A lone tryptophan sits in a loop of this target, a BLUF protein (sensors of blue light using FAD) from Roseobacteraceae. With a neighboring strand, a helix and several acidic side chains, it formed the site for a 76-residue helical minibinder. Binding was never measured; all structures and outcomes here are a model's predictions.

Target: MLFQTMYISRSIHPQGHLSDLEIMEIATQTNQGIGITGVLLRDKQRFLQIVEGDKAQIETLLDKIQSDQRHYDVQVLFSRKLTQRNFEDWAMAYAEIEPGVFDQFTELKFSDQLVLEDGLSRIRQHLPATQ

Starting binder: MSRRERKLRFALEQVLSLARDPRRMPGVSEAEKERLDEAERAIREEYERVLREGTVSADELTLRLIRILKKYILAQ

Co-folded model of the target and the binder:
């Protein structure tokens, strides 16, 4: 069963710290090995991550994410069943974004399907088009 | 530009973005900046090699480029 989860968190390190490289290396290698795809967005103080894959593996990953000491204040914004991946081309795509984008996401009510779709579309704009 | 080429270009650009952040941190030495310059050159060379080879995925390129960058940052 294909699932998608989005969370936001605060990094204990500033943007540019070596830990960002370690996060990306581990996430890319792990996700590739277990069939997870996703996006990691970064501003000066925060991460926003979307992951998609098999439900059991997503649930296991979320447990690890919530116990990872490289960030805190983990807030799951939504979890949902998918029929088709939104970010299938990347085990983990990385992008820097402006803080205004993150603030918009924390204020959104993702129970509204149109709001959720608009949010995903805005995230996709930071990534190359896949057709 | 093909879909594969676009994905490989994105892999390059995301690692270059990661490489630029350390240059902006307080207290970065000139020696550290020179290692980052060397890392960027090595990263671009690997990207060009992968474009010619045709079998490397964007995820694998991302891993290779991150490992290059880490090598130059940790070269103390």
């Amino acid at each position: 069963m294909l699932f998608q989860t989005m969370y936001i968190s605060r990094s204990i390190h500033p943007q540019g710290h070596l830990s960002d490289l370690e996060i990306m290396e581990i996430a890319t290698q792990t996700n590739q090995g277990i069939g997870i795809t996703g996006v990691l967005l970064r501003d000066k103080q925060r991460f926003l991550q979307i992951v998609e894959g098999d439900k059991a593996q997503i649930e296991t990953l979320l447990d690890k994410i919530q116990s990872d000491q490289r960030h805190y204040d983990v807030q799951v914004l939504f979890s949902r069943k998918l029929t088709q991946r939104n970010f299938e081309d990347w085990a983990m795509a990385y992008a820097e974004i402006e803080p205004g984008v993150f603030d918009q996401f924390t204020e959104l009510k993702f129970s509204d399907q149109l709001v959720l779709e608009d949010g995903l579309s805005r995230i996709r704009q930071h990534l190359p088009a896949t057709q | 530009m093909s879909r594969r080429e676009r994905k490989l270009r994105f892999a390059l650009e995301q690692v270059l973005s990661l490489a630029r952040d350390p240059r902006r941190m307080p207290g970065v030495s000139e020696a550290e900046k020179e290692r980052l310059d060397e890392a960027e050159r090595a990263i671009r060379e690997e990207y060009e090699r992968v474009l010619r080879e045709g079998t490397v995925s964007a995820d694998e390129l991302t891993l290779r480029l991150i490992r290059i960058l880490k090598k130059y940052i940790l070269a103390q």

The binder's first helix laid Phe10 against the target's Trp90, and Leu18 against its Leu21, Met24 and Tyr94. The third helix covered the target's helix with Leu63 and Ile66, while its Arg67 and Lys70 paired with the target's Glu25. Every swap was made in the binder and judged against the parent sequence, the best design up to that point.

## Design 1: Asp21→Tyr

Asp21→Tyr, in the first helix, was predicted to be neutral. Aspartate had rested on the target's Gln15 and Gly16, near the like charge of Glu96. Tyrosine kept Gln15 and hydrogen-bonded to Glu96, but the binder lost contacts with Gly16 and His17, perhaps cancelling the benefit.

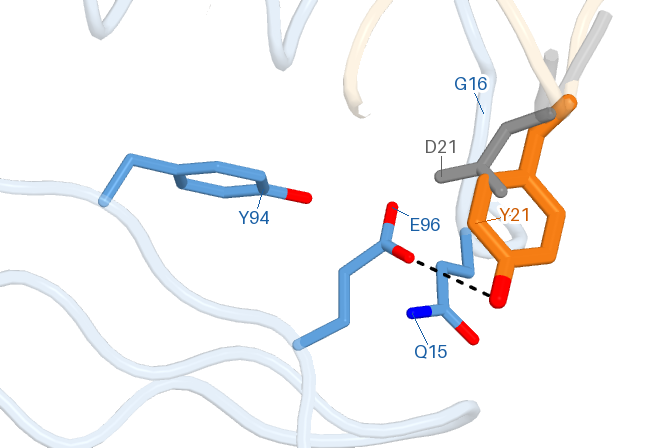
Asp21→Tyr, with the old side chain in gray, the new in orange, and the target's Gln15, Gly16, Tyr94 and Glu96 in blue. The close-ups each come from a single predicted structure, whose polar contacts are dashed; a bond that most other predictions lack is treated as absent in the text.

## Design 2: Thr62→Ser

Thr62→Ser, in the third helix, left the ranking about the same. Threonine only grazed the target's Thr28 and serine made no lasting contact, so there was probably little to lose.

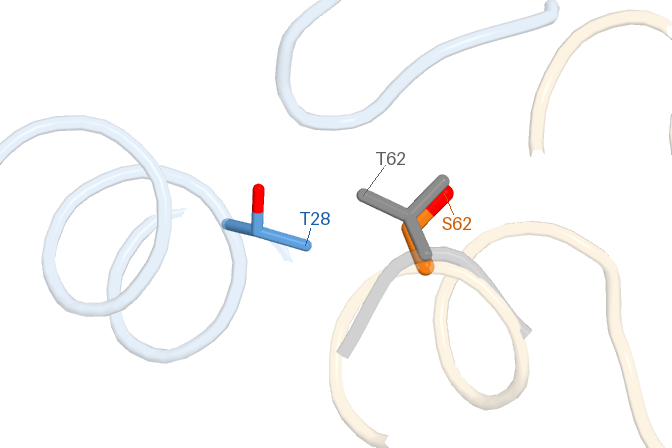
Thr62→Ser beside the target's Thr28.

## Design 3: Phe10→Ile

Phe10→Ile was computed to be neutral. The ring had touched the target's Trp90, Ala93, Leu127 and Pro128; isoleucine kept Trp90 and Pro128 and added Thr130. A branched hydrophobe apparently served about as well.

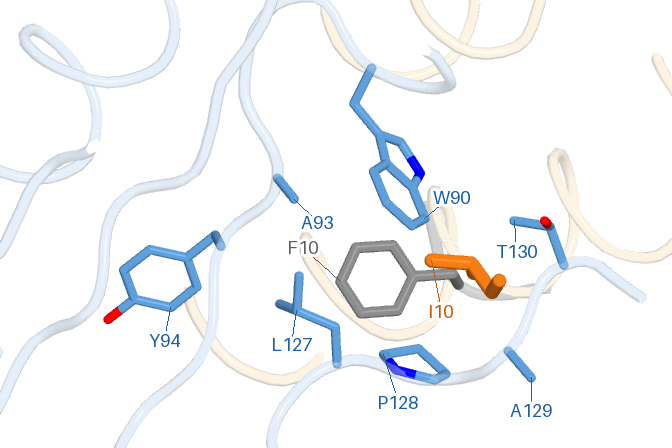
Phe10→Ile among the target's Trp90, Ala93, Leu127, Pro128 and Thr130.

## Design 4: Asp21→Ser

With Asp21→Ser, the modelled interface improved, and this became the parent sequence. Serine replaced a like-charge encounter with the target's Glu96 by a hydrogen bond. Tyrosine had done that too without gain, which suggests that serine's small size also mattered.

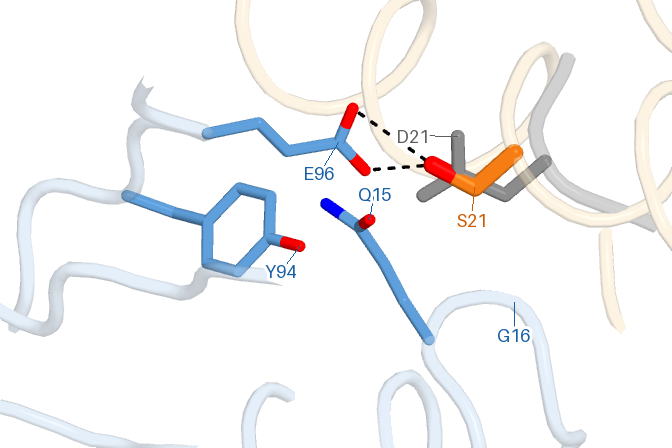
Asp21→Ser near the target's Gln15, Gly16 and Glu96.

## Design 5: Ile43→Ala, Ser57→Thr, Asp59→Asn

Together, Ile43→Ala, Ser57→Thr and Asp59→Asn ranked worse. Loop position 57 and third-helix position 59 both lost touch with the target's Gln32, though Asn59 retained the hydrogen bond to its Ala91 backbone. Position 43, in the second helix, had no stable target contact either way, but shrinking it may have loosened the binder's own fold.

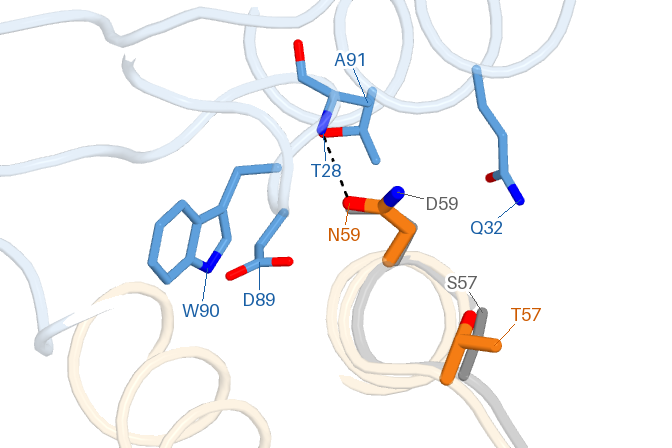
Asp59→Asn and Ser57→Thr with the target's Gln32, Trp90 and Ala91.

## Design 6: Ser21→Asp, Glu60→Ser, Arg67→Ser

Combining Ser21→Asp, Glu60→Ser and Arg67→Ser was predicted to be strongly deleterious. Aspartate again faced the target's Glu96, and Ser67 gave up arginine's salt bridge to Glu25 and hydrogen bond to Gln29. Both plausibly hurt on this acidic surface, while position 60 merely brushed the target's Gln32 before and after.

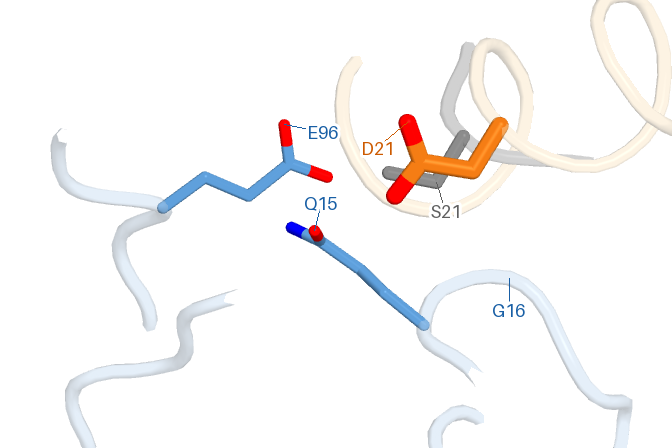
Ser21→Asp next to the target's Gln15, Gly16 and Glu96.

## Design 7: Gln14→Met

Gln14→Met, in the first helix, made no appreciable difference to the ranking. Methionine stayed against the target's Tyr94 but exchanged glutamine's hydrogen bond to that backbone for packing against Ala93, seemingly an even trade.

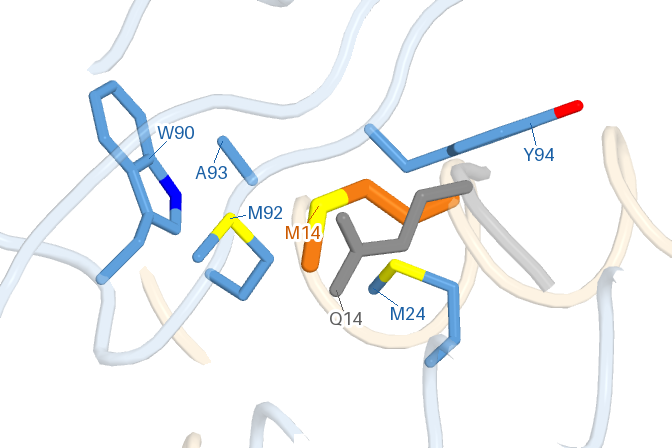
Gln14→Met with the target's Trp90, Ala93 and Tyr94.

## Design 8: Gln14→Met, Ser57→Thr, Asp59→Asn

The set Gln14→Met, Ser57→Thr and Asp59→Asn was predicted to be neutral. Methionine spanned the target's Trp90, Ala93 and Tyr94, while positions 57 and 59 again let go of its Gln32. The contrast with design 5 could reflect keeping Ile43, adding methionine, or both.

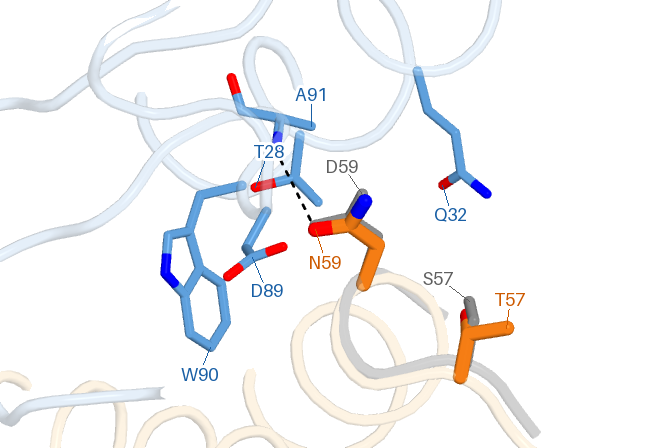
Asp59→Asn and Ser57→Thr near the target's Thr28, Gln32 and Ala91.

## Design 9: Lys7→Leu

The modelled interface held level with Lys7→Leu. This first-helix lysine had leaned on the target's Asp89, and leucine reached Trp90 and Thr130 as well. Extra nonpolar contact may have offset the loss of a complementary charge.

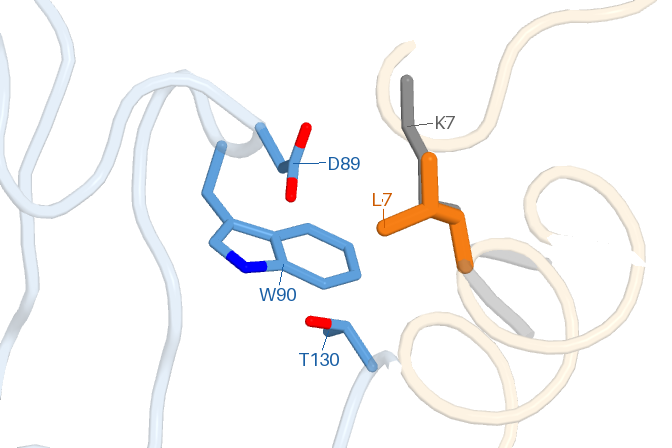
Lys7→Leu beside the target's Asp89, Trp90 and Thr130.

## Design 10: Ile66→Lys

Ile66→Lys was predicted to destabilize the complex severely. Isoleucine had nestled against the target's Met24 and Glu25. Lysine touched its Leu21 and hydrogen-bonded to Thr28 and the Met24 backbone, yet the binder's Asp59, Leu63 and Arg67 each lost a contact. Burying a charge probably cost more than the new bonds repaid.

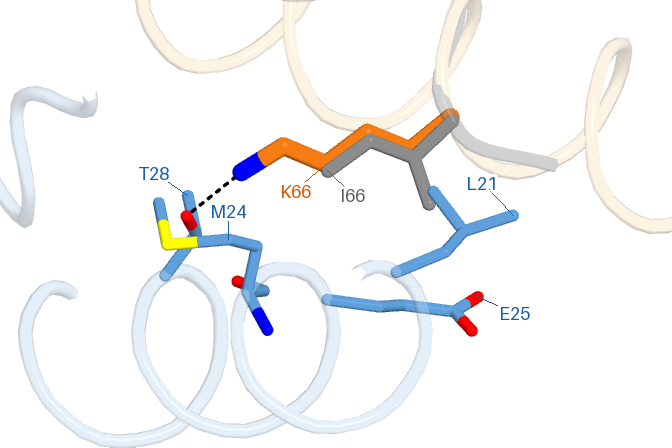
Ile66→Lys against the target's Leu21, Met24, Glu25 and Thr28.

## Design 11: Glu60→Asp

Glu60→Asp ranked alongside the parent sequence. The shorter acid turned a glancing contact with the target's Gln32 into a hydrogen bond, possibly worth little where water competes for the same groups.

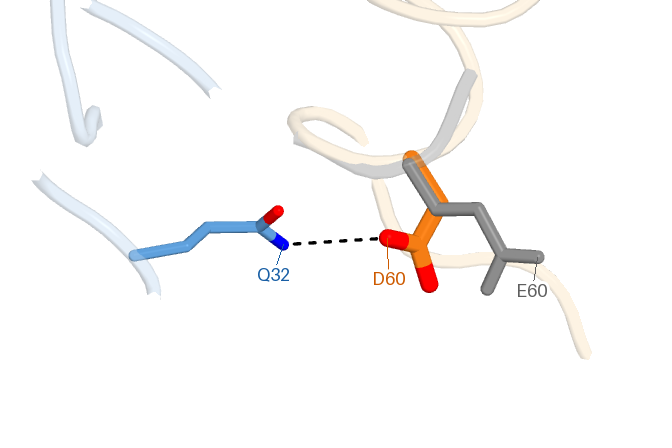
Glu60→Asp and the target's Gln32.

## Design 12: Phe10→Tyr, Leu18→Tyr, Ser21→Asn

With Phe10→Tyr, Leu18→Tyr and Ser21→Asn, the modelled interface deteriorated sharply. Both tyrosines hydrogen-bonded to the target's Tyr94, and Tyr18 spread onto its Gly16 and Asp20. However, Tyr10 left the target's Trp90, and Asn21 lost serine's bond to Glu96. Crowding along the first helix is one possible explanation, with no single swap isolated.

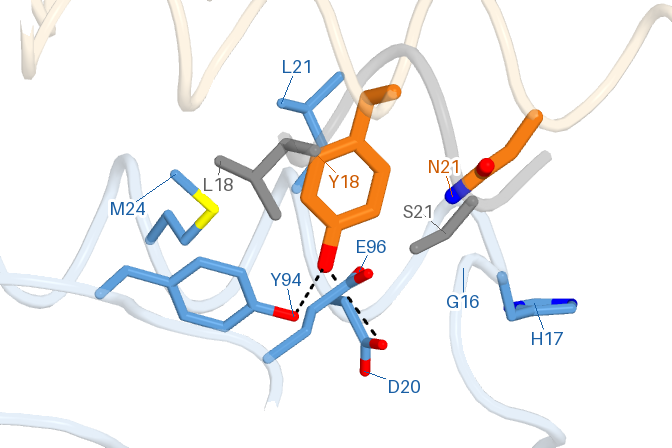
Leu18→Tyr and Ser21→Asn among the target's Gly16, Asp20, Leu21, Tyr94 and Glu96.

## Design 13: Gln14→Met, Pro22→Ala, Asp59→Asn

Gln14→Met, Pro22→Ala and Asp59→Asn were jointly computed to be favorable, and all three entered the parent sequence. Met14 traded its backbone hydrogen bond for packing across the target's Trp90, Ala93 and Tyr94, Asn59 held on to Gln32 and Ala91, and Ala22 touched Gly16 more lightly than proline had. The binder's Lys7 and Ala58 also reached Trp90, and Lys7 formed a salt bridge with the target's Asp89.

Fuller enclosure of the tryptophan may explain the gain. Design 8 shared two of these swaps but also carried Ser57→Thr, so Pro22→Ala cannot take sole credit.

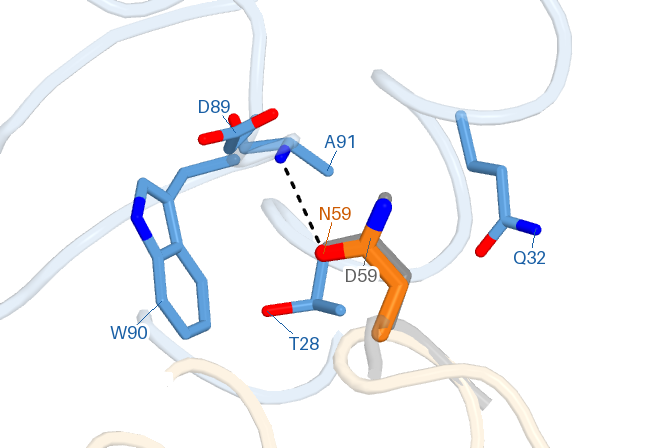
Asp59→Asn with the target's Gln32, Trp90 and Ala91.

## Design 14: Arg3→Lys, Leu18→Glu, Leu63→Thr

The design carrying Arg3→Lys, Leu18→Glu and Leu63→Thr ranked far worse. Lys3 preserved the salt bridge to the target's Asp89. Glu18 hydrogen-bonded to the target's Tyr94 but brought negative charge near its Asp20 and Glu96, while Thr63 kept Gln29 and surrendered Glu25 and Thr28. Repulsion and lost packing may both have contributed.

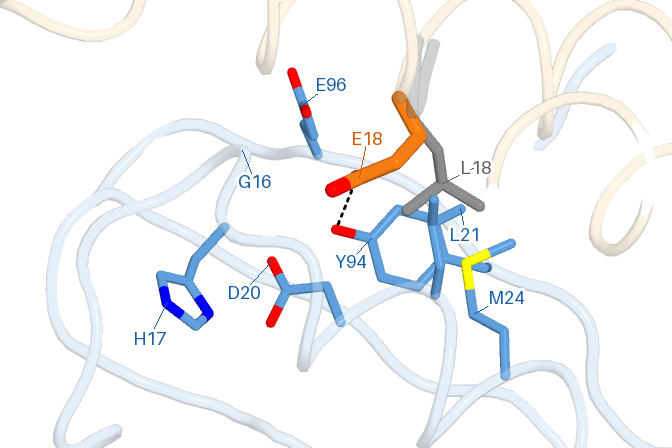
Leu18→Glu near the target's Asp20, Leu21, Tyr94 and Glu96.

## Design 15: Lys7→Asn

Lys7→Asn was predicted to be neutral. A hydrogen bond replaced the salt bridge to the target's Asp89, and contact with Trp90 survived. The binder's Arg3 gained a salt bridge to the target's Glu88, perhaps compensating.

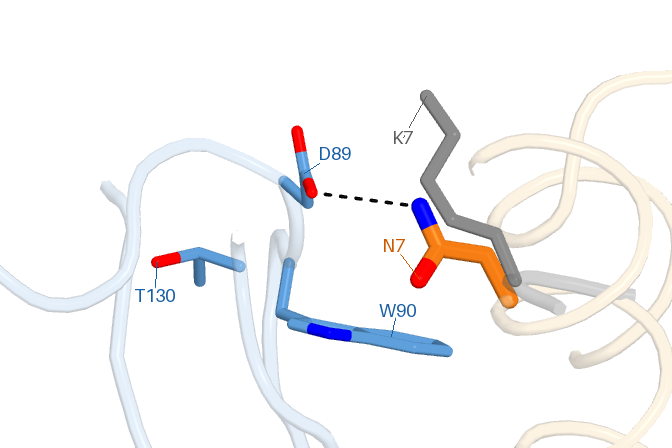
Lys7→Asn beside the target's Asp89, Trp90 and Thr130.

## Design 16: Ala11→Tyr, Ala22→Phe, Arg67→Ser

Ala11→Tyr, Ala22→Phe and Arg67→Ser were computed to be highly unfavorable as a group. Tyr11 pressed against the target's Trp90, which alanine had only skimmed, but the binder's Met14 lost that contact. Phe22 scarcely met the target, and Ser67 again forfeited arginine's links to Glu25 and Gln29. Both designs lacking Arg67 fell steeply, implicating it without isolating it.

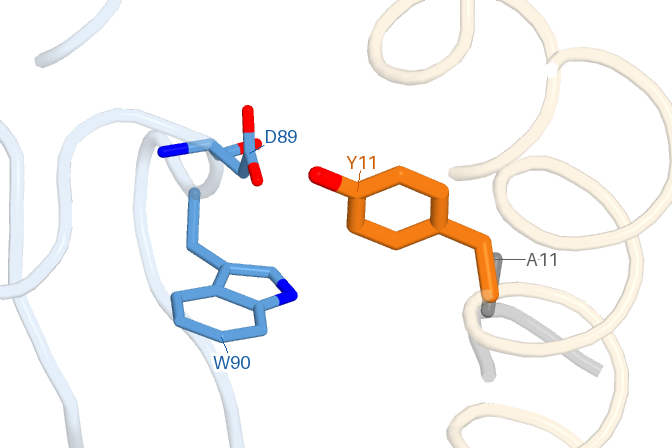
Ala11→Tyr with the target's Asp89 and Trp90.

Design 13 was the best overall, ranking above the start with Gln14→Met, Asp21→Ser, Pro22→Ala and Asp59→Asn, and its interface was predicted with confidence.

Final binder: MSRRERKLRFALEMVLSLARSARRMPGVSEAEKERLDEAERAIREEYERVLREGTVSANELTLRLIRILKKYILAQ

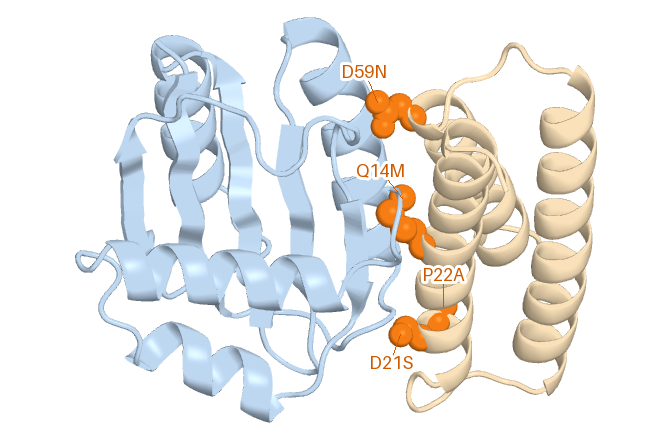
The final complex, with the target in pale blue, the binder in pale orange, and side chains that differ from the start as orange spheres.

For this target, the predictions favor two nonpolar patches on the binder. Phe10 and Met14 cover the target's Trp90 and adjoining strand, with isoleucine tolerated at 10 and methionine neutral on its own. Leu18, Leu63, Ile66 and Leu69 cover the target's helix. Around them, the favored design meets the target's acids with positive charges or hydrogen-bond donors: Arg67 and Lys70 for Glu25, Arg3 for Asp89, and a small serine at 21 for Glu96. Binder positions 7, 60 and 62 tolerated the single swaps tried.

The clearest thing to avoid is lysine in place of the hydrophobe at binder position 66. Aspartate at 21 is also disfavored relative to serine. On the weaker evidence of combined swaps, the predictions argue against glutamate or tyrosine at 18 and against removing Arg67. Added hydrogen bonds alone were a poor guide to a better modelled interface.